Researcher: The site on this target, bacterial 6-carboxy-5,6,7,8-tetrahydropterin synthase, is largely a helix face where glycine and alanine lie among aromatic side chains, with an acidic residue on a neighbouring loop. How does a helical minibinder cover such an uneven, mostly nonpolar surface?

The target sequence is: MKTSITKICTFAAAHSLPGHQGKCRELHGHTYTLEVTVKGGVHSKGPAAGMVLDFADLERLMRRAVVDRLDHSHLNEVLDVVPTVEAIAGWAFARLTAQGLQVVRVRLWESPTSYAEVTA

The starting binder, our first template, is: RSALERLIESFKGARARRIAREIKDFFEEVRRNPRARRFLRDDDDDDGSSAERVASIMTDAYAIGLRNAGVSDSDLRRLKSVSISYFRELISQ

In silico complex, binder last:
């Protein structure tokens, strides 16, 4: 049976959504919360015994693949996706999969009450 | 030339072609990662291909940007279908 683990990172970025009404058309910032759930077998031996993956390693991959590119950035300039929380979450899911992670779920919060979720 | 490459080259506008090439470049990046290839091949038959899901998620993430760059809805549907086929074949290699 496979086990899942979740790591959470935050980053701050700005965006505009030109096709929307009101203040969304103008540049504004969010603190995003990225939750990544991965699955795997639990190691029986070695330095990772008892773990699916070391949380420090998961965090490092999340930062390398997603967070470091987006943090302190203007999302419209660094991404070719239109930077809705849905599209960013899908983009993040795909990039984390490219790192060799068995990604089950990405949840991306754009505020304390609003998130998008992409599942396998 | 692949069907994906021919479709991308048929798009009018340099921006549309550049955005769509990012999708193809992503698929090649995944193929070059042995761990990613292994798990995508191993999960291929459960309740739909894992490779199919990844290709679908990636193309959907770019869909609005491509439409804004002038790609028609019919070409977006073709891009998704062709991308799924391309990626599945790429991973199977």
């Amino acid at each position: 049976m496979k086990t899942s683990i979740t790591k959470i990172c935050t980053f701050a970025a700005a965006h505009s959504l030109p096709g929307h009404q009101g203040k969304c058309r103008e540049l504004h910032g969010h603190t995003y919360t990225l939750e990544v759930t991965v699955k795997g077998g639990v190691h029986s031996k070695g330095p990772a015994a008892g773990m699916v993956l070391d949380f420090a390693d998961l965090e490092r991959l999340m930062r390398r693949a997603v967070v470091d590119r987006l943090d302190h950035s203007h999302l419209n300039e660094v991404l070719d996706v239109v930077p809705t929380v849905e599209a960013i979450a899908g983009w993040a899911f795909a990039r984390l999969t490219a790192q060799g992670l068995q990604v089950v779920r990405v949840r991306l919060w754009e505020s304390p009450t609003s998130y998008a979720e992409v599942t396998a | 030339r692949s069907a994906l490459e021919r479709l991308i080259e048929s798009f009018k506008g340099a921006r549309a072609r550049r955005i769509a090439r990012e999708i193809k470049d992503f698929f090649e990046e995944v193929r070059r990662n042995p761990r990613a290839r292994r798990f995508l091949r191993d999960d291929d038959d459960d309740d739909g291909s894992s490779a199919e899901r990844v290709a679908s998620i990636m193309t959907d993430a770019y869909a609005i940007g491509l439409r804004n760059a002038g790609v028609s809805d019919s070409d977006l549907r073709r891009l998704k279908s062709v991308s799924i086929s391309y990626f599945r074949e790429l991973i199977s290699q």

Modeller: We can compare swaps in the binder with the template, the best design so far. All structures and binding outcomes here are computer predictions, not measurements.

Researcher: Binder Tyr62, in helix 4, rests against the target's Asp80, Val81 and Trp91. What does Tyr62→Lys do?

Modeller: Computed binding goes down sharply, and the binder has no reliable placement. Lysine could in principle pair with Asp80, but that probably cannot replace a broad ring covering valine and tryptophan.

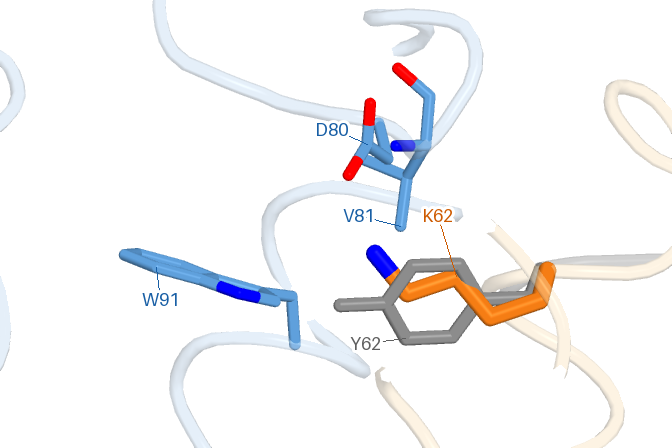
Tyr62→Lys laid onto the template's pose near target Asp80, Val81 and Trp91, with the old side chain gray, the new one orange and target residues blue. Each close-up shows one of several predicted models, with close polar atoms joined by dashes; the text goes by what most predictions agree on, which may be fewer bonds.

Researcher: What about Gly48→His, at a loop position with no lasting target contact?

Modeller: Predicted binding is essentially unchanged. Histidine finds no steady partner either, so the template stays.

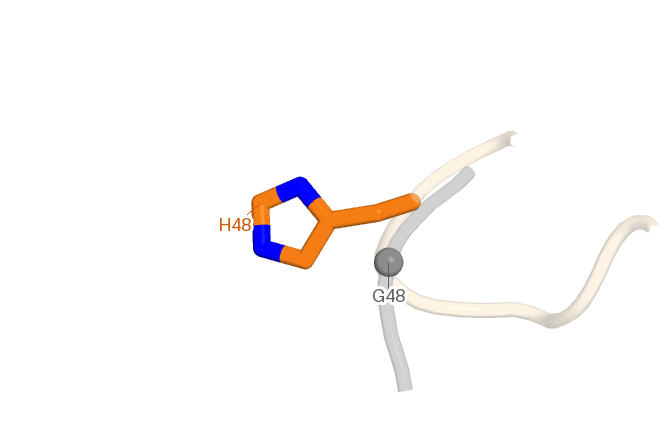
Gly48→His, with no target residue near enough to draw.

Researcher: Phe26, in binder helix 2, lies on target Ala94 and Ala98. How does Phe26→Tyr fare?

Modeller: Predicted binding is weaker, and the docking becomes uncertain. The added hydroxyl may be hard to fit or to hydrogen-bond against these small nonpolar residues.

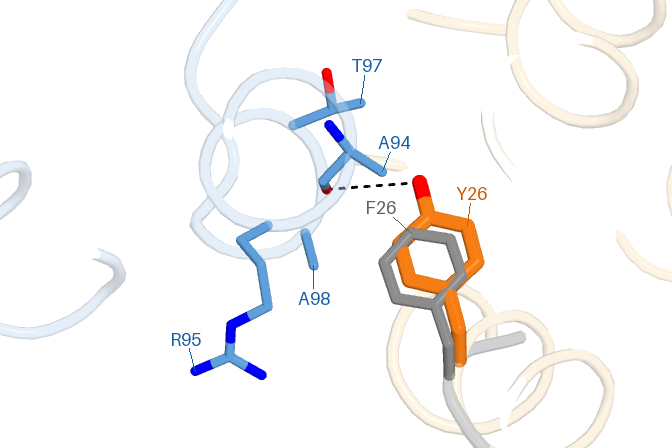
Phe26→Tyr with target Ala94, Arg95, Thr97 and Ala98.

Researcher: Take Phe26→Gln, Phe39→Leu and Arg53→Ile together. Phe26 covers those alanines, Phe39 in helix 3 meets target Gln102, and Arg53 in helix 4 meets target Ala120.

Modeller: The combination is predicted to be strongly deleterious, leaving no trustworthy pose. A polar amide over the alanines could be costly, but the three swaps cannot be judged separately.

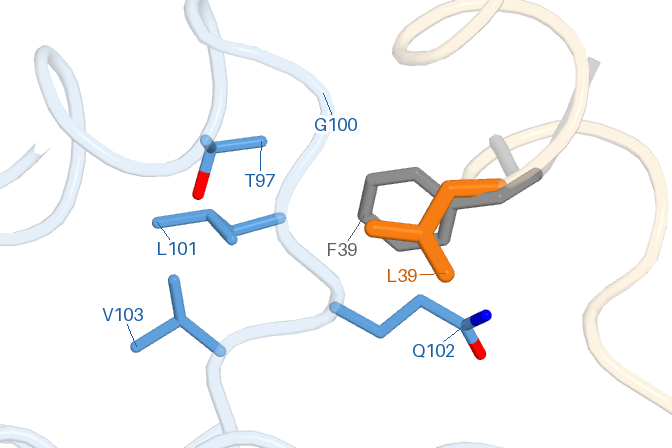
Phe39→Leu laid onto the template's pose, with target Thr97, Gly100, Leu101, Gln102 and Val103.

Researcher: And Phe26→Leu alone, facing the same target Ala94 and Ala98?

Modeller: Predicted binding is improved, and this becomes the template. Leu26 only grazes target Ala94 and Arg95. However, binder Val30, Val54 and Ala61 gain contacts with target Thr97, Phe93 and Gly90 respectively, while binder Ile57 leaves Gly90. A smaller side chain that remains nonpolar may let the neighbours settle closer.

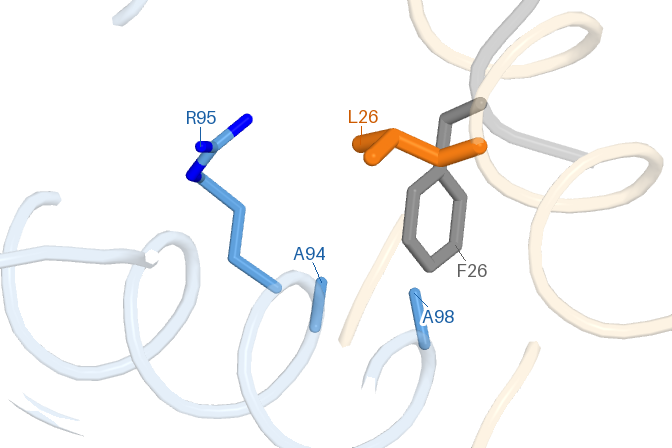
Phe26→Leu with target Ala94, Arg95 and Ala98.

Researcher: Gly65, in binder helix 4, just brushes target Val82. What comes of Gly65→Ala?

Modeller: Computed binding goes up by a large margin. The new methyl group sits against target Val81, plausibly filling a gap, and alanine also favors a helix more than glycine does. Ala65 joins Leu26 in the template.

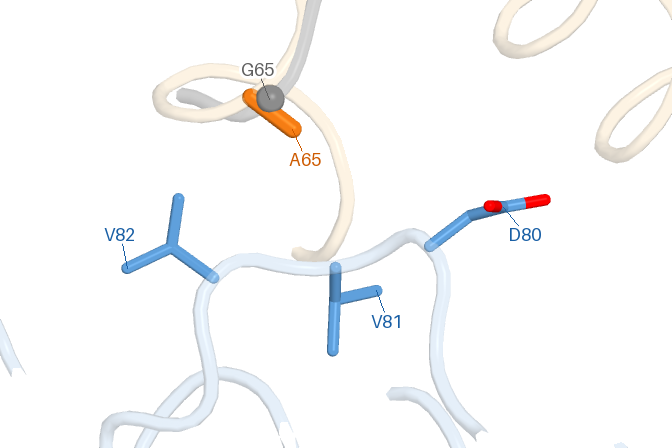
Gly65→Ala with target Asp80, Val81 and Val82.

Researcher: Consider Val30→Leu in helix 2, with Met58→Leu and Tyr62→His in helix 4. On the target, Val30 touches Thr97 and Ala98, Met58 touches Ala94, and Tyr62 now touches Asp80 and Val81.

Modeller: Predicted binding is much weaker, with no dependable arrangement of the two proteins. A smaller, more polar ring at 62 would fit the lysine result as an explanation, though either leucine could also be responsible.

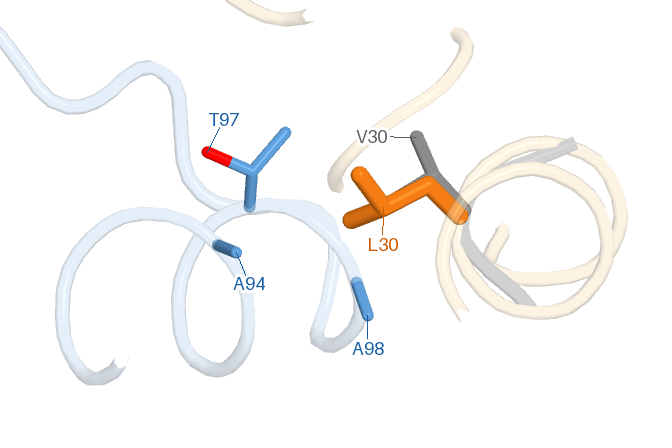
Val30→Leu laid onto the template's pose, with target Ala94, Thr97 and Ala98.

Researcher: Ala61, in binder helix 4, sits against target Gly90. What happens with Ala61→Gly?

Modeller: Predicted binding is greatly reduced, and the pose is no longer reliable. Gly90 has no side chain, so the binder's methyl probably fills the hollow above it. Glycine would leave that space empty and may loosen the helix too.

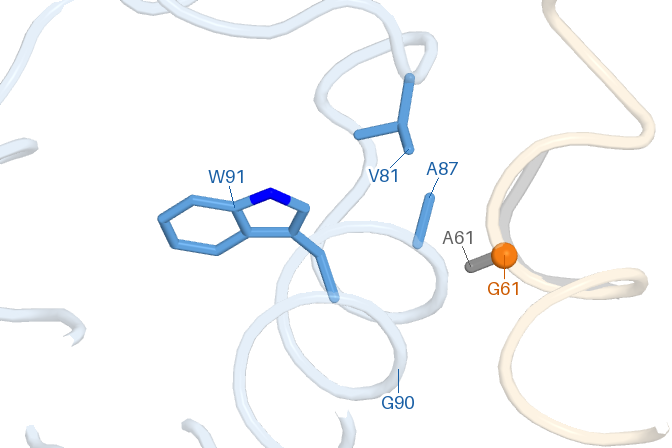
Ala61→Gly laid onto the template's pose, with target Val81, Ala87, Gly90 and Trp91.

Researcher: In helix 2, binder Arg18 forms a salt bridge with target Asp80, while Glu22 presses against that aspartate despite sharing its charge. Binder Arg53 still touches target Ala120. What about Arg18→Glu, Glu22→Gln and Arg53→His?

Modeller: Together they make computed binding go down steeply. Glu18 has no stable contact, although binder Arg15 takes up a salt bridge with Asp80 and Gln22 stays against it. His53 keeps Ala120 and hydrogen-bonds to the backbone of target Thr119, while binder Val54 loses target Phe93. Reversing the charge near Asp80 is a plausible cause, but it is not isolated.

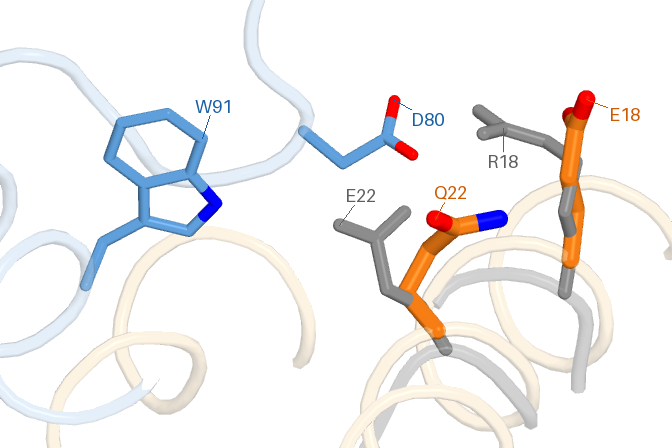
Glu22→Gln and Arg18→Glu with target Asp80 and Trp91.

Researcher: How about Val30→Ala, Ile57→Asn and Met58→Ile? Val30 contacts target Thr97 and Ala98, Ile57 in helix 4 contacts target Phe93 and Val118, and Met58 contacts target Ala94.

Modeller: The set is predicted to be beneficial, and all three swaps enter the template. The binder shifts position. Ala30 keeps Ala98, Asn57 keeps Phe93, and Ile58 spans Ala94, Thr97 and Ala98. Binder Arg18 and Ile19 gain packing against target Asp80, and Ile19 also reaches target Val81. Binder Glu22 stops pressing on Asp80, Glu29 leaves Ala98, and Asn33 loses its hydrogen bond to the Ala98 backbone. Trimming position 30 may make room for the branched isoleucine, but no single swap can take the credit.

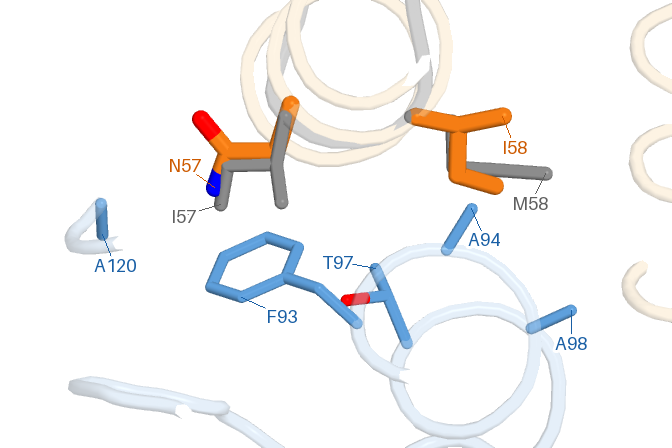
Ile57→Asn and Met58→Ile, with the old binder laid onto the new pose, beside target Phe93, Ala94, Thr97, Ala98 and Ala120.

Researcher: Binder Glu22 remains near target Asp80. What does Glu22→Asp do?

Modeller: It is predicted to be neutral, so the template keeps glutamate. The shorter side chain still puts negative charge near Asp80, presumably leaving any repulsion in place. Binder Asn57 loses its contact with target Phe93 at no evident cost.

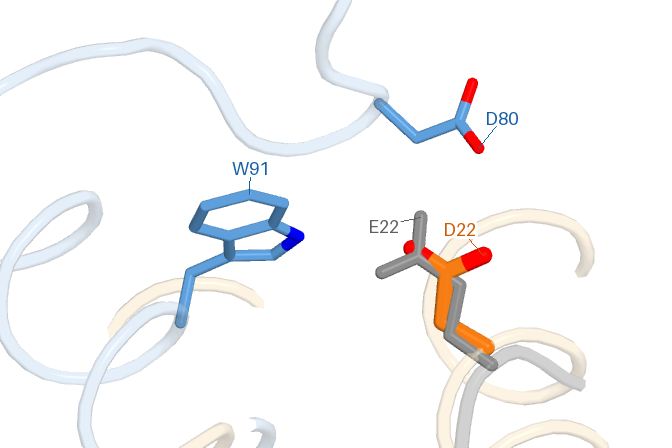
Glu22→Asp with target Asp80 and Trp91.

Researcher: Now Leu26→Ile, Ile58→Thr and Ile64→Val. In this template Leu26 lies against target Ala94, Arg95 and Ala98, Ile58 covers Ala94, Thr97 and Ala98, and Ile64 in helix 4 skims target Glu86.

Modeller: Predicted binding is far weaker, and no convincing pose emerges. Threonine brings a hydroxyl and less bulk to a largely nonpolar patch, while isoleucine at 26 branches closer to the backbone than leucine. Either might disturb the fit, and a contribution from Val64 cannot be excluded.

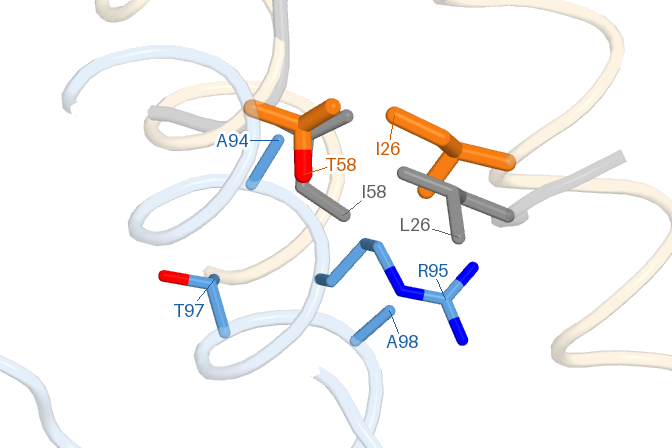
Leu26→Ile and Ile58→Thr with target Ala94, Arg95, Thr97 and Ala98.

Researcher: Asn68, in binder helix 4, has no consistent target partner. And with Asn68→Leu?

Modeller: Computed binding stays about level. Leu68 lightly touches target Val82 and Thr84, and binder Ile64 closes on target Glu86. These edge contacts seem too marginal to matter, and the swap is not kept.

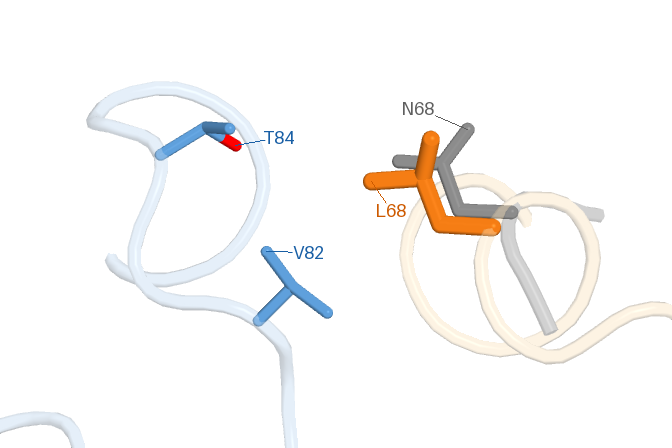
Asn68→Leu with target Val82 and Thr84.

Researcher: What of Asp25→Glu, at a helix 2 position that makes no steady contact with the target?

Modeller: The swap is predicted to be neutral. Glutamate keeps the charge and, though longer, gains no lasting contact. Asp25 stays.

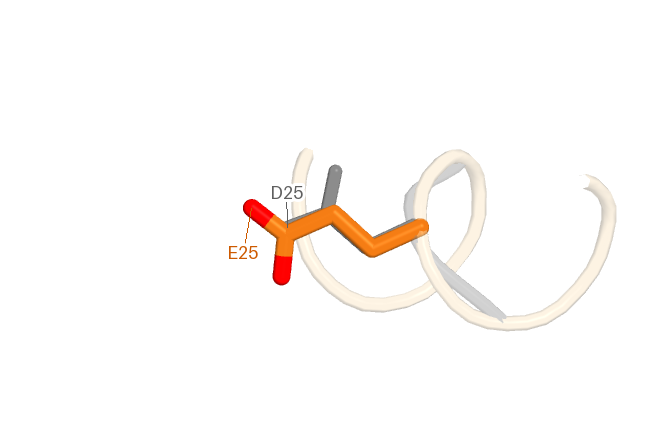
Asp25→Glu, with no target residue close enough to show.

Researcher: Its neighbour Lys24 also lacks a regular target contact. How does Lys24→Arg compare?

Modeller: Predicted binding is much the same. One positive side chain replaces another without engaging the target, and the template keeps lysine.

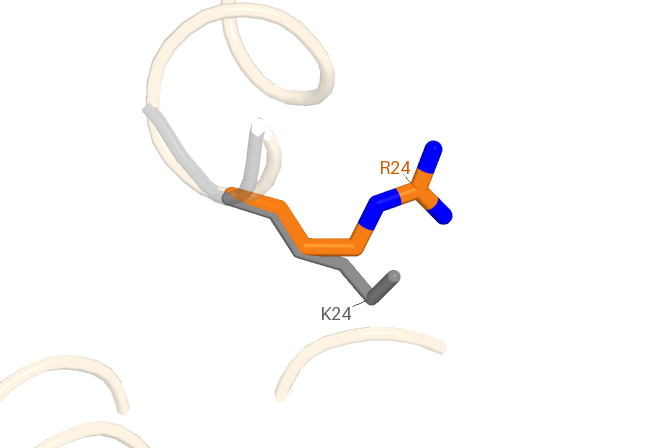
Lys24→Arg, with no target residue within drawing range.

Researcher: Val54, in binder helix 4, now has only a glancing contact with target Thr97. What about Val54→Phe?

Modeller: Predicted binding is effectively unchanged, so valine stays. The ring does lie against target Thr97 and Ala98, and the contacts don't explain why that brings no gain.

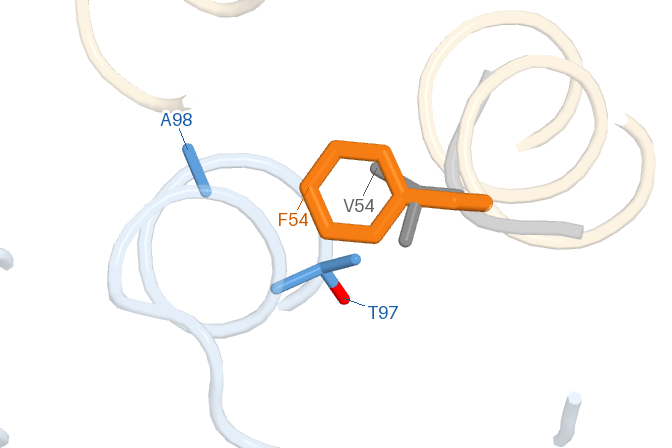
Val54→Phe with target Thr97 and Ala98.

Researcher: Which design comes out best overall?

Modeller: The one carrying Phe26→Leu, Val30→Ala, Ile57→Asn, Met58→Ile and Gly65→Ala. Its predicted binding is far stronger than the starting binder's, and its interface is modelled with confidence.

Its sequence is: RSALERLIESFKGARARRIAREIKDLFEEARRNPRARRFLRDDDDDDGSSAERVASNITDAYAIALRNAGVSDSDLRRLKSVSISYFRELISQ

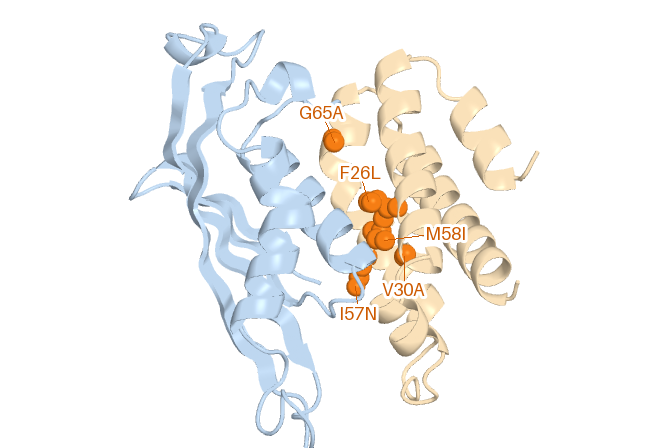
The final complex, with the target pale blue, the binder pale orange and side chains that differ from the start as orange spheres.

Researcher: So what does this target want from a binder?

Modeller: The predictions favor compact nonpolar side chains fitted closely to its helix and the adjoining loop. In binder helix 4, that means alanine at 61 over target Gly90 and alanine at 65 against target Val81, with the aromatic Tyr62 covering Val81, Trp91 and Ala94. Around target Ala94 and Ala98, they favor leucine at binder position 26, along with Ala30, Asn57 and Ile58, which are supported only as a set. A positive Arg18 beside target Asp80 looks worth keeping, though that evidence also comes from combined swaps.

They argue against glycine at 61 or 65, lysine at 62 and aromatic rings at 26, especially tyrosine. Less certainly, they disfavor histidine at 62, glutamine at 26, threonine at 58 and an acid at 18. Extra hydrophobic contact at 54 or 68 brings no predicted gain, nor do the swaps tried away from the interface.